# A helical minibinder against an archaeal thioredoxin family protein

A tyrosine, just past a Cys-Pro pair, sat in the middle of the site we will look at. It belonged to our target, an archaeal thioredoxin family protein, and facing it was an 84-residue helical minibinder. Nothing here was measured: every structure and outcome was computed.

Target: MALLESNMQALKLGEKAKEFTLLGTDDKMHSLNDIAGKDENINLTKPKTTIVMFMCNHCPYVKGINNRINKIREMFTQEELVIVGINSNNAANYPDDSFENMKLFHKKFHVDYYLLDETQEVARAYHATCTPDIFLFDSGLKLVYHGRIDDGYIDESKVKQHDLVNAIRKTISGEKIEFAQKASMGCSIKWKN

Starting binder: HNHRRRRRRMRRSRRRIRELEREIYRILPRLDRVLGSGDNSRAARALARRYAVEIDYLQDEIAALKKANRQDEEEEEEERRRQQ

This is the structural model for those sequences.
Amino acid sequence: MALLESNMQALKLGEKAKEFTLLGTDDKMHSLNDIAGKDENINLTKPKTTIVMFMCNHCPYVKGINNRINKIREMFTQEELVIVGINSNNAANYPDDSFENMKLFHKKFHVDYYLLDETQEVARAYHATCTPDIFLFDSGLKLVYHGRIDDGYIDESKVKQHDLVNAIRKTISGEKIEFAQKASMGCSIKWKN
Amino acid sequence: HNHRRRRRRMRRSRRRIRELEREIYRILPRLDRVLGSGDNSRAARALARRYAVEIDYLQDEIAALKKANRQDEEEEEEERRRQQ
Repeated sequence: MALLESNMQALKLGEKAKEFTLLGTDDKMHSLNDIAGKDENINLTKPKTTIVMFMCNHCPYVKGINNRINKIREMFTQEELVIVGINSNNAANYPDDSFENMKLFHKKFHVDYYLLDETQEVARAYHATCTPDIFLFDSGLKLVYHGRIDDGYIDESKVKQHDLVNAIRKTISGEKIEFAQKASMGCSIKWKN
Repeated sequence: HNHRRRRRRMRRSRRRIRELEREIYRILPRLDRVLGSGDNSRAARALARRYAVEIDYLQDEIAALKKANRQDEEEEEEERRRQQ
């Protein structure tokens, strides 16, 4: 079913990230442009490699990668990488995905920003299908990787190919990602309609 | 009278939620084994899909029970406020 895998036809490699401005668990509004590199007009900071990950608070596939996401946060500096989590799930029908529960989950799931896509417009613009659904953008906010975190999925002990880590390293170094990009697996995004 | 029925319903619902969660955790290792096997055959993918669909179904039942419990909790709080 399409609900089990990320849509590898979503954004094309090289396509510019879709902009958003969303409420974060810190009760502040955050835009992708500010997150990814702070507007060049403000302080001329170098744009960062950016992960945009659709996620939720309850999905076993998201919980199963918690430790590996936290390890990735530790592997790369704030100057090298920003990790943005987006919850697009219908919290009215799935109370585990409430904004209050996002704040609790964010304490243990170490993304830099955890944002609420209440209207689901961002998930639709990215053609996201599941949680986790992982998009990696280079410093120009162009898509360079869309796929799984690794080949272990829920079970970290079975990882043999560190797909996302390798993609991040190549992107930071300006190298092209030449290995096959394989779909992520996850729970379907819980649409309002 | 109605608050006792509400409390009994919530307790039964919480027990049911725990049962469903245990069933999910029984299925997860089987799905993980298929996904981690490297077998991309149609049979392996169909099996993985069957496990994932079952997990999704169980998650939806849990979500429905939690939503109903939240509504019951809100009614109980509202009733308590009126009695103060």

The binder's first helix lay against the target's Pro60, Tyr61, Tyr153 and Ile154, while its second reached target residues Asn93 to Asp96. Each mutant was compared with the parent sequence, meaning the best design up to that point.

## Leu28 to Phe, Ala52 to Ile

We began with phenylalanine in place of Leu28 and isoleucine in place of Ala52. If tested, this mutant should come out far behind the parent sequence. Leu28 had packed on the target's Pro60 and Ile154, and Ala52 had grazed its Tyr61. With both enlarged, no reliable complex emerged. Crowding was plausible, but either mutation could have been responsible.

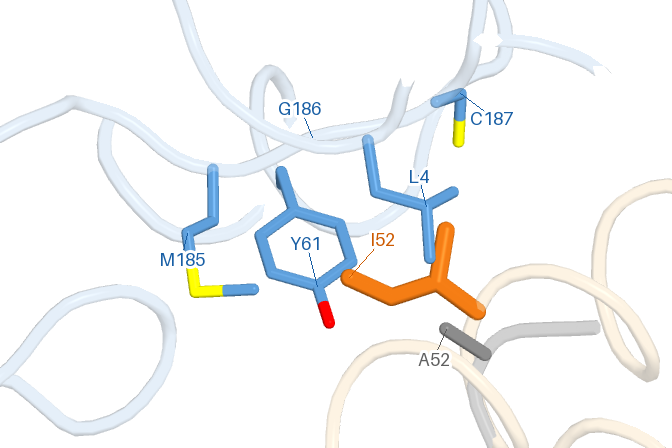
Isoleucine (orange) in place of Ala52 (gray), with target residues in blue, including Leu4, Tyr61 and Met185. Only one of the repeated predictions is pictured each time, with dashes for its possible hydrogen bonds; only those that persist from model to model count as bonds in the text.

## Lys67 to Arg

Arginine in place of Lys67 seemed to do little to predicted binding. The lysine had hydrogen-bonded to the target's Asn93. Arginine bonded to that residue's backbone and packed against it and Pro95, so either long, basic side chain apparently served. Lysine stayed.

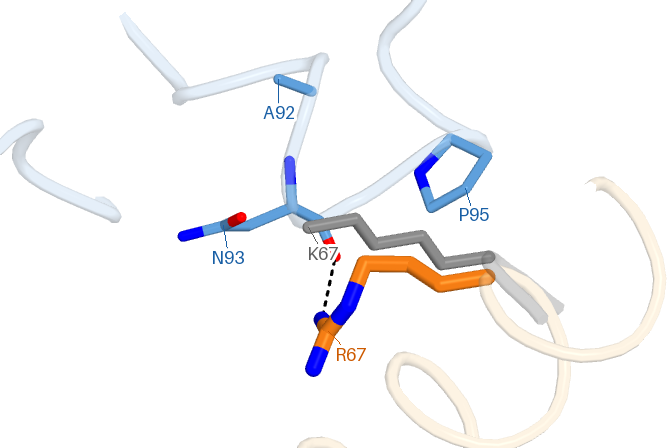
Arginine in place of Lys67, near target Ala92, Asn93 and Pro95.

## Leu31 to Ile, Arg49 to Phe

Here isoleucine in place of Leu31, with phenylalanine in place of Arg49, kept modelled binding about steady. Position 31 loosened its packing on the target's Tyr61, while position 49 added target Leu4 to its contact with Met1. A loss and a gain may have cancelled, and neither mutation was kept.

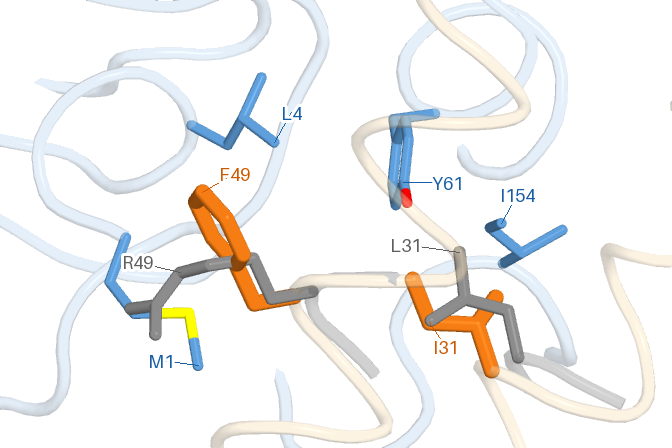
Isoleucine in place of Leu31 and phenylalanine in place of Arg49, with target Met1, Leu4, Tyr61 and Ile154.

## Ile55 to Asn, Asp60 to Thr

With asparagine in place of Ile55 and threonine in place of Asp60, predicted recognition of the target was far poorer. Ile55 had brushed the target's Tyr61, and Asp60 had hydrogen-bonded to its Tyr94. The mutant gave up both a hydrophobic side chain and a charge, and could not be placed with confidence.

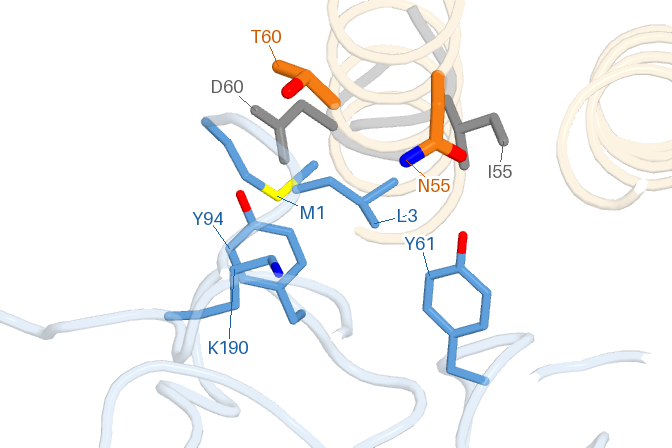
Asparagine in place of Ile55 and threonine in place of Asp60, with target Tyr61, Tyr94 and Lys190.

## Ala63 to Tyr, Lys67 to Tyr

If tested, tyrosines in place of Ala63 and Lys67 should trail the parent sequence badly. The alanine had rested on the target's Tyr94, and the lysine had bonded to its Asn93. Two rings may have been too much for that loop, though the binding mode became too uncertain to tell.

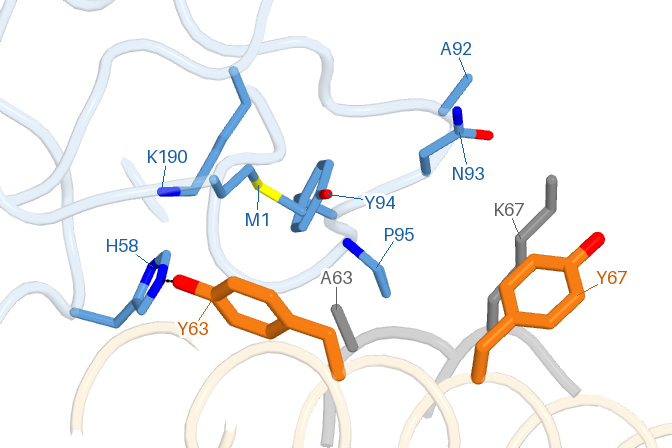
Tyrosines in place of Ala63 and Lys67, near target Asn93, Tyr94 and Pro95.

## Ile55 to Val

Valine in place of Ile55 seemed to help predicted binding, and this mutant became the parent sequence. The residue merely traded a light touch on the target's Tyr61 for one on Pro60. Elsewhere, though, binder Val53 now packed on target Leu4, and binder Asp56 hydrogen-bonded to target Ser188. Losing one carbon perhaps let the second helix settle more snugly.

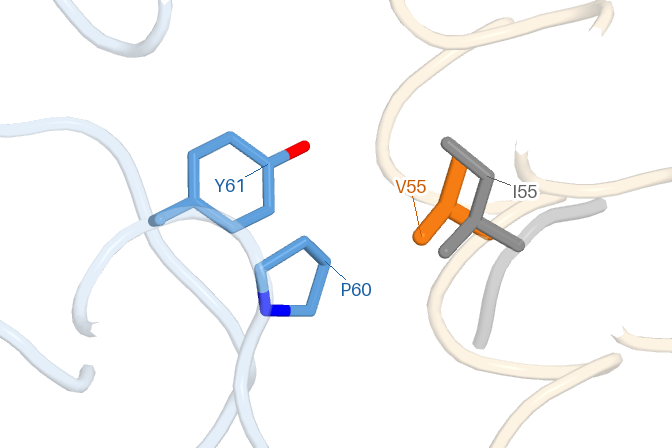
Valine in place of Ile55, beside target Pro60 and Tyr61.

## Gln59 to Tyr

Here tyrosine in place of Gln59 lowered modelled binding. The glutamine had lightly touched the target's His58, Cys59, Pro60 and Cys187, whereas the ring packed on His58 alone. It may have been too bulky to sit among them, and it was dropped.

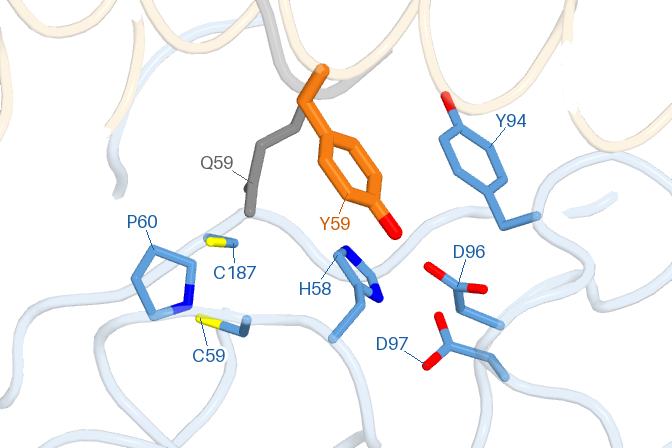
Tyrosine in place of Gln59, near target His58, Cys59, Pro60 and Cys187.

## Arg33 to Met

With methionine in place of Arg33, computed recognition was poorer. Both side chains only skimmed the target's Lys158, so local contacts explained little. Farther off, the binder's Val53 and Asp56 lost their hold on target Leu4 and Ser188, while its Ala52 and Asp56 picked up target Leu3 and Ala2.

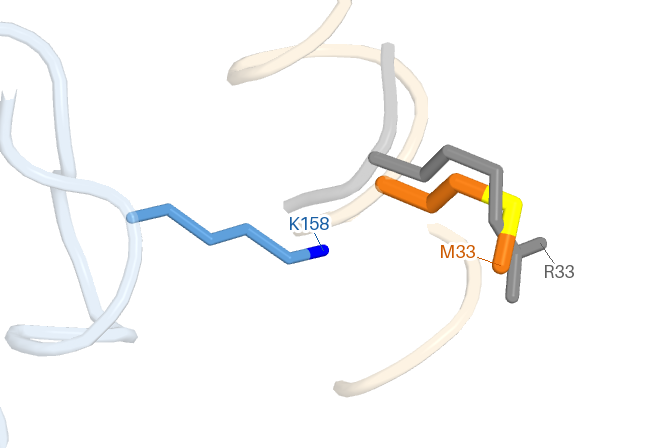
Methionine in place of Arg33, near target Lys158.

## Ala63 to Leu

If tested, leucine in place of Ala63 should fall far behind the parent sequence. Alanine's methyl group had packed on the target's Tyr94, and with leucine no convincing complex formed. Together with the earlier tyrosine mutant, this suggested there was room only for something small.

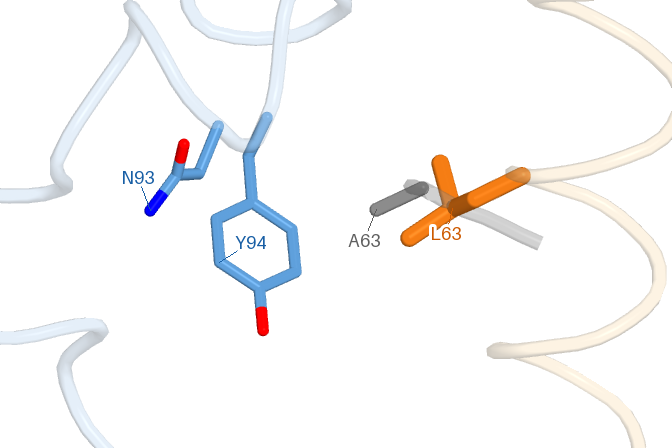
Leucine in place of Ala63, beside target Asn93 and Tyr94.

## Leu31 to Gln

Glutamine in place of Leu31 seemed to improve predicted binding, and was carried forward. Like leucine, it packed on the target's Tyr61, but it also made a hydrogen bond there. A tyrosine offers both a ring and a hydroxyl, and glutamine apparently used both. In addition, binder Ala52 gained packing on target Met185, and binder Gln59 bonded to the backbone of target His58.

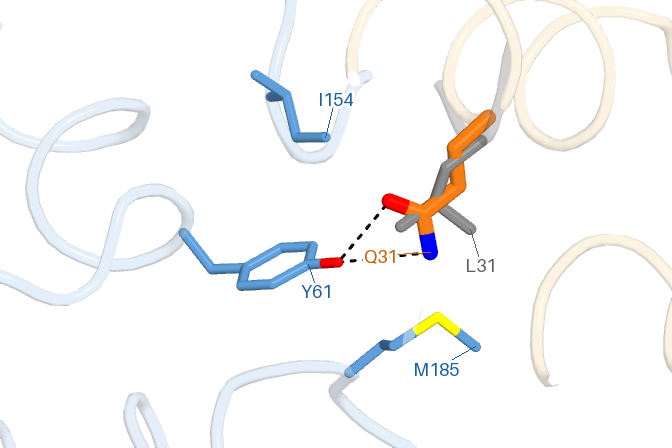
Glutamine in place of Leu31, with target Tyr61, Ile154 and Met185.

## Leu28 to Trp

Here tryptophan in place of Leu28 sharply lowered modelled binding. The leucine had nestled among the target's Pro60, Tyr61 and Ile154, and the mutant found no dependable placement. Both aromatic residues tried here had come with large losses, hinting at a leucine-sized space.

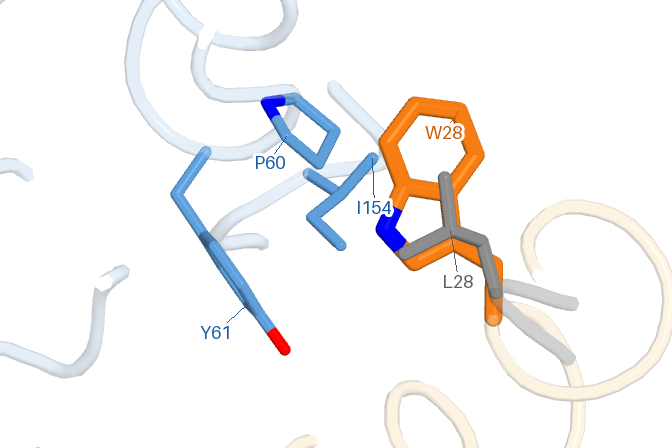
Tryptophan in place of Leu28, among target Pro60, Tyr61 and Ile154.

## Tyr25 to His, Leu35 to Asn

With histidine in place of Tyr25 and asparagine in place of Leu35, predicted recognition was much poorer. Position 25 lost a faint contact with the target's Lys63, and position 35 still packed on its Tyr153. Those small shifts hardly explained the drop. Asparagine is more polar than leucine and less suited to a helix, but its effect was not isolated.

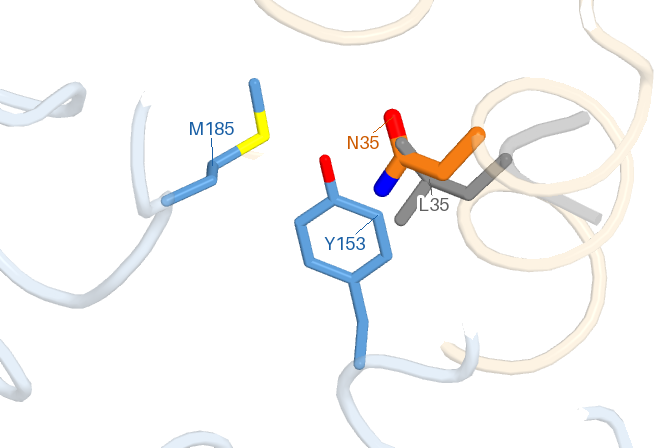
Asparagine in place of Leu35, near target Tyr153 and Met185.

## Asp60 to Phe

If tested, phenylalanine in place of Asp60 should finish far behind the parent sequence. The aspartate had made a hydrogen bond to the target's Tyr94 and a salt bridge to its Lys190. The ring could make neither, and only grazed Tyr94. Binder Arg49, Ala52 and Val53 also lost contacts, suggesting that the carboxylate helped anchor the second helix.

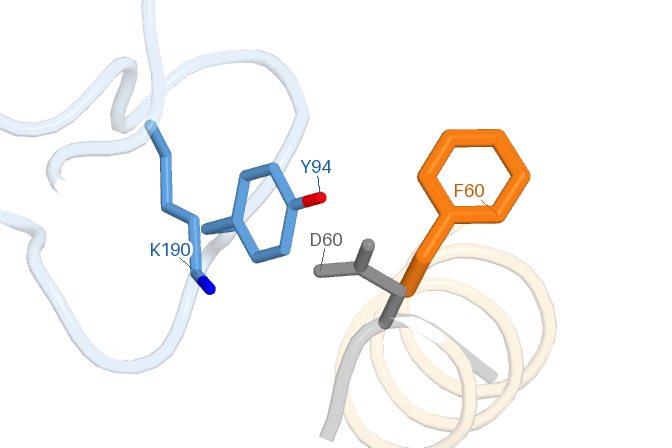
Phenylalanine in place of Asp60, with target Tyr94 and Lys190.

## Asp32 to Glu, Gln59 to Thr

Glutamate in place of Asp32, with threonine in place of Gln59, seemed to help predicted binding, and both entered the parent sequence. Asp32 had bonded to the backbone of the target's Asp155, but with the two negative charges close together. The longer glutamate packed on target Ile154 and Asp155, perhaps easing that repulsion. Threonine kept glutamine's packing on target Pro60 without its bond to His58, and binder Leu28 lost contact with Pro60. The gain could be credited only to the pair.

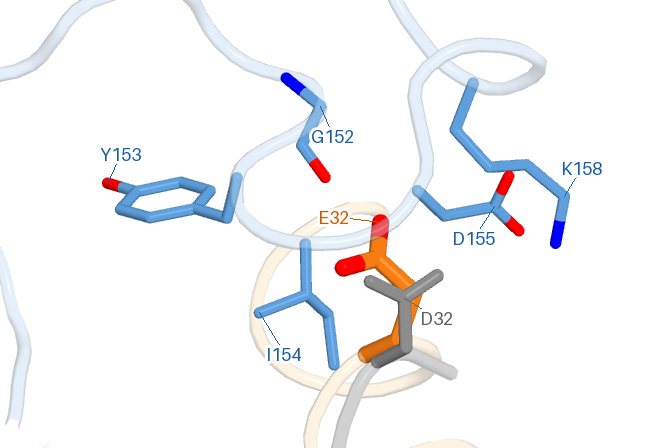
Glutamate in place of Asp32, near target Ile154, Asp155 and Lys158.

## Arg70 to Lys

Here lysine in place of Arg70 kept modelled binding about level. The arginine had no lasting contact with the target, and lysine only brushed its Pro95. This edge position seemed to matter little, and arginine stayed.

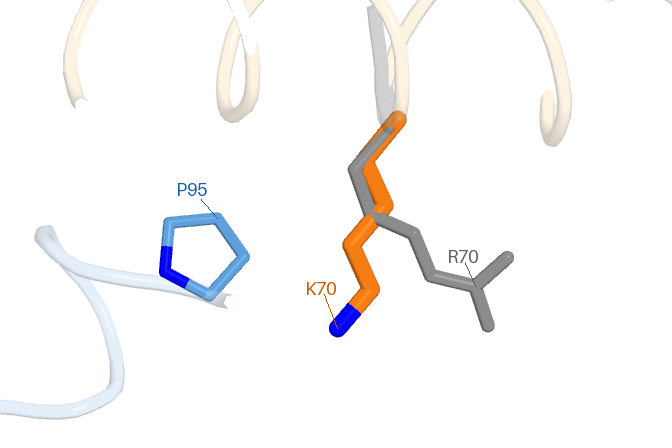
Lysine in place of Arg70, near target Pro95.

## Val55 to Leu

With leucine in place of Val55, computed recognition was far poorer. By now the valine packed on the target's Tyr61, and leucine left no trustworthy complex. Since isoleucine had been tolerated, shape probably mattered as well as size: valine and isoleucine branch next to the backbone, while leucine branches farther out.

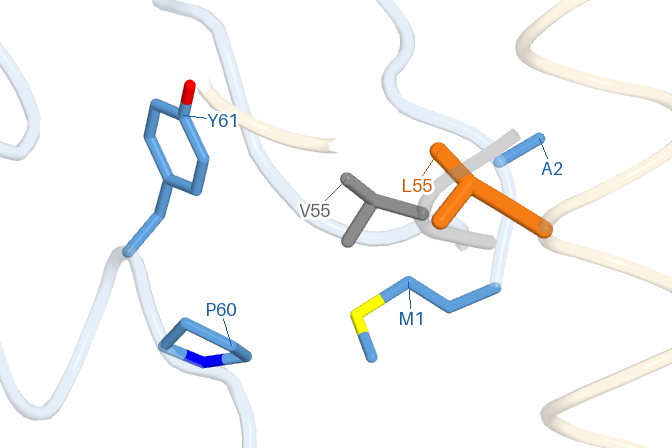
Leucine in place of Val55, near target Pro60 and Tyr61.

## What this target wants from a binder

The best design carried Gln31, Glu32, Val55 and Thr59. It was predicted to bind far better than the start, with a confidently modelled interface.

Final binder: HNHRRRRRRMRRSRRRIRELEREIYRILPRQERVLGSGDNSRAARALARRYAVEVDYLTDEIAALKKANRQDEEEEEEERRRQQ

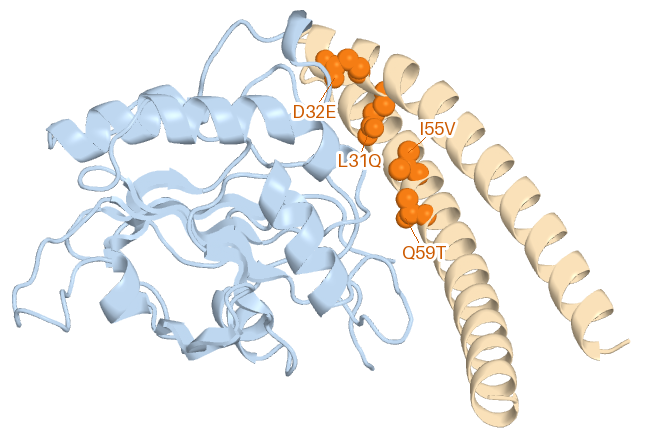
The final complex, with the target pale blue, the binder pale orange and side chains that differ from the start as orange spheres.

Around the target's Tyr61, the predictions favored a leucine at binder position 28, a hydrogen-bonding glutamine at 31 and a compact, branched valine at 55. They favored Glu32 and Thr59 as a pair, against target Ile154, Asp155 and Pro60. Binder Leu35, Ala52 and Val53 supplied hydrophobic packing on target Tyr153, Met185 and Leu4.

Toward the target's Tyr94, the predictions favored aspartate at binder position 60, alanine at 63 and lysine or arginine at 67. Salt bridges joined binder Asp56 and Asp60 to target Lys190, binder Arg49 to target Glu5, and binder Lys66 to target Asp96.

Above all, the predictions argued against extra bulk: aromatic rings at binder positions 28, 59 or 60, and leucine at 55 or 63. They also favored keeping binder Arg33 over methionine, despite its slight contact with the target.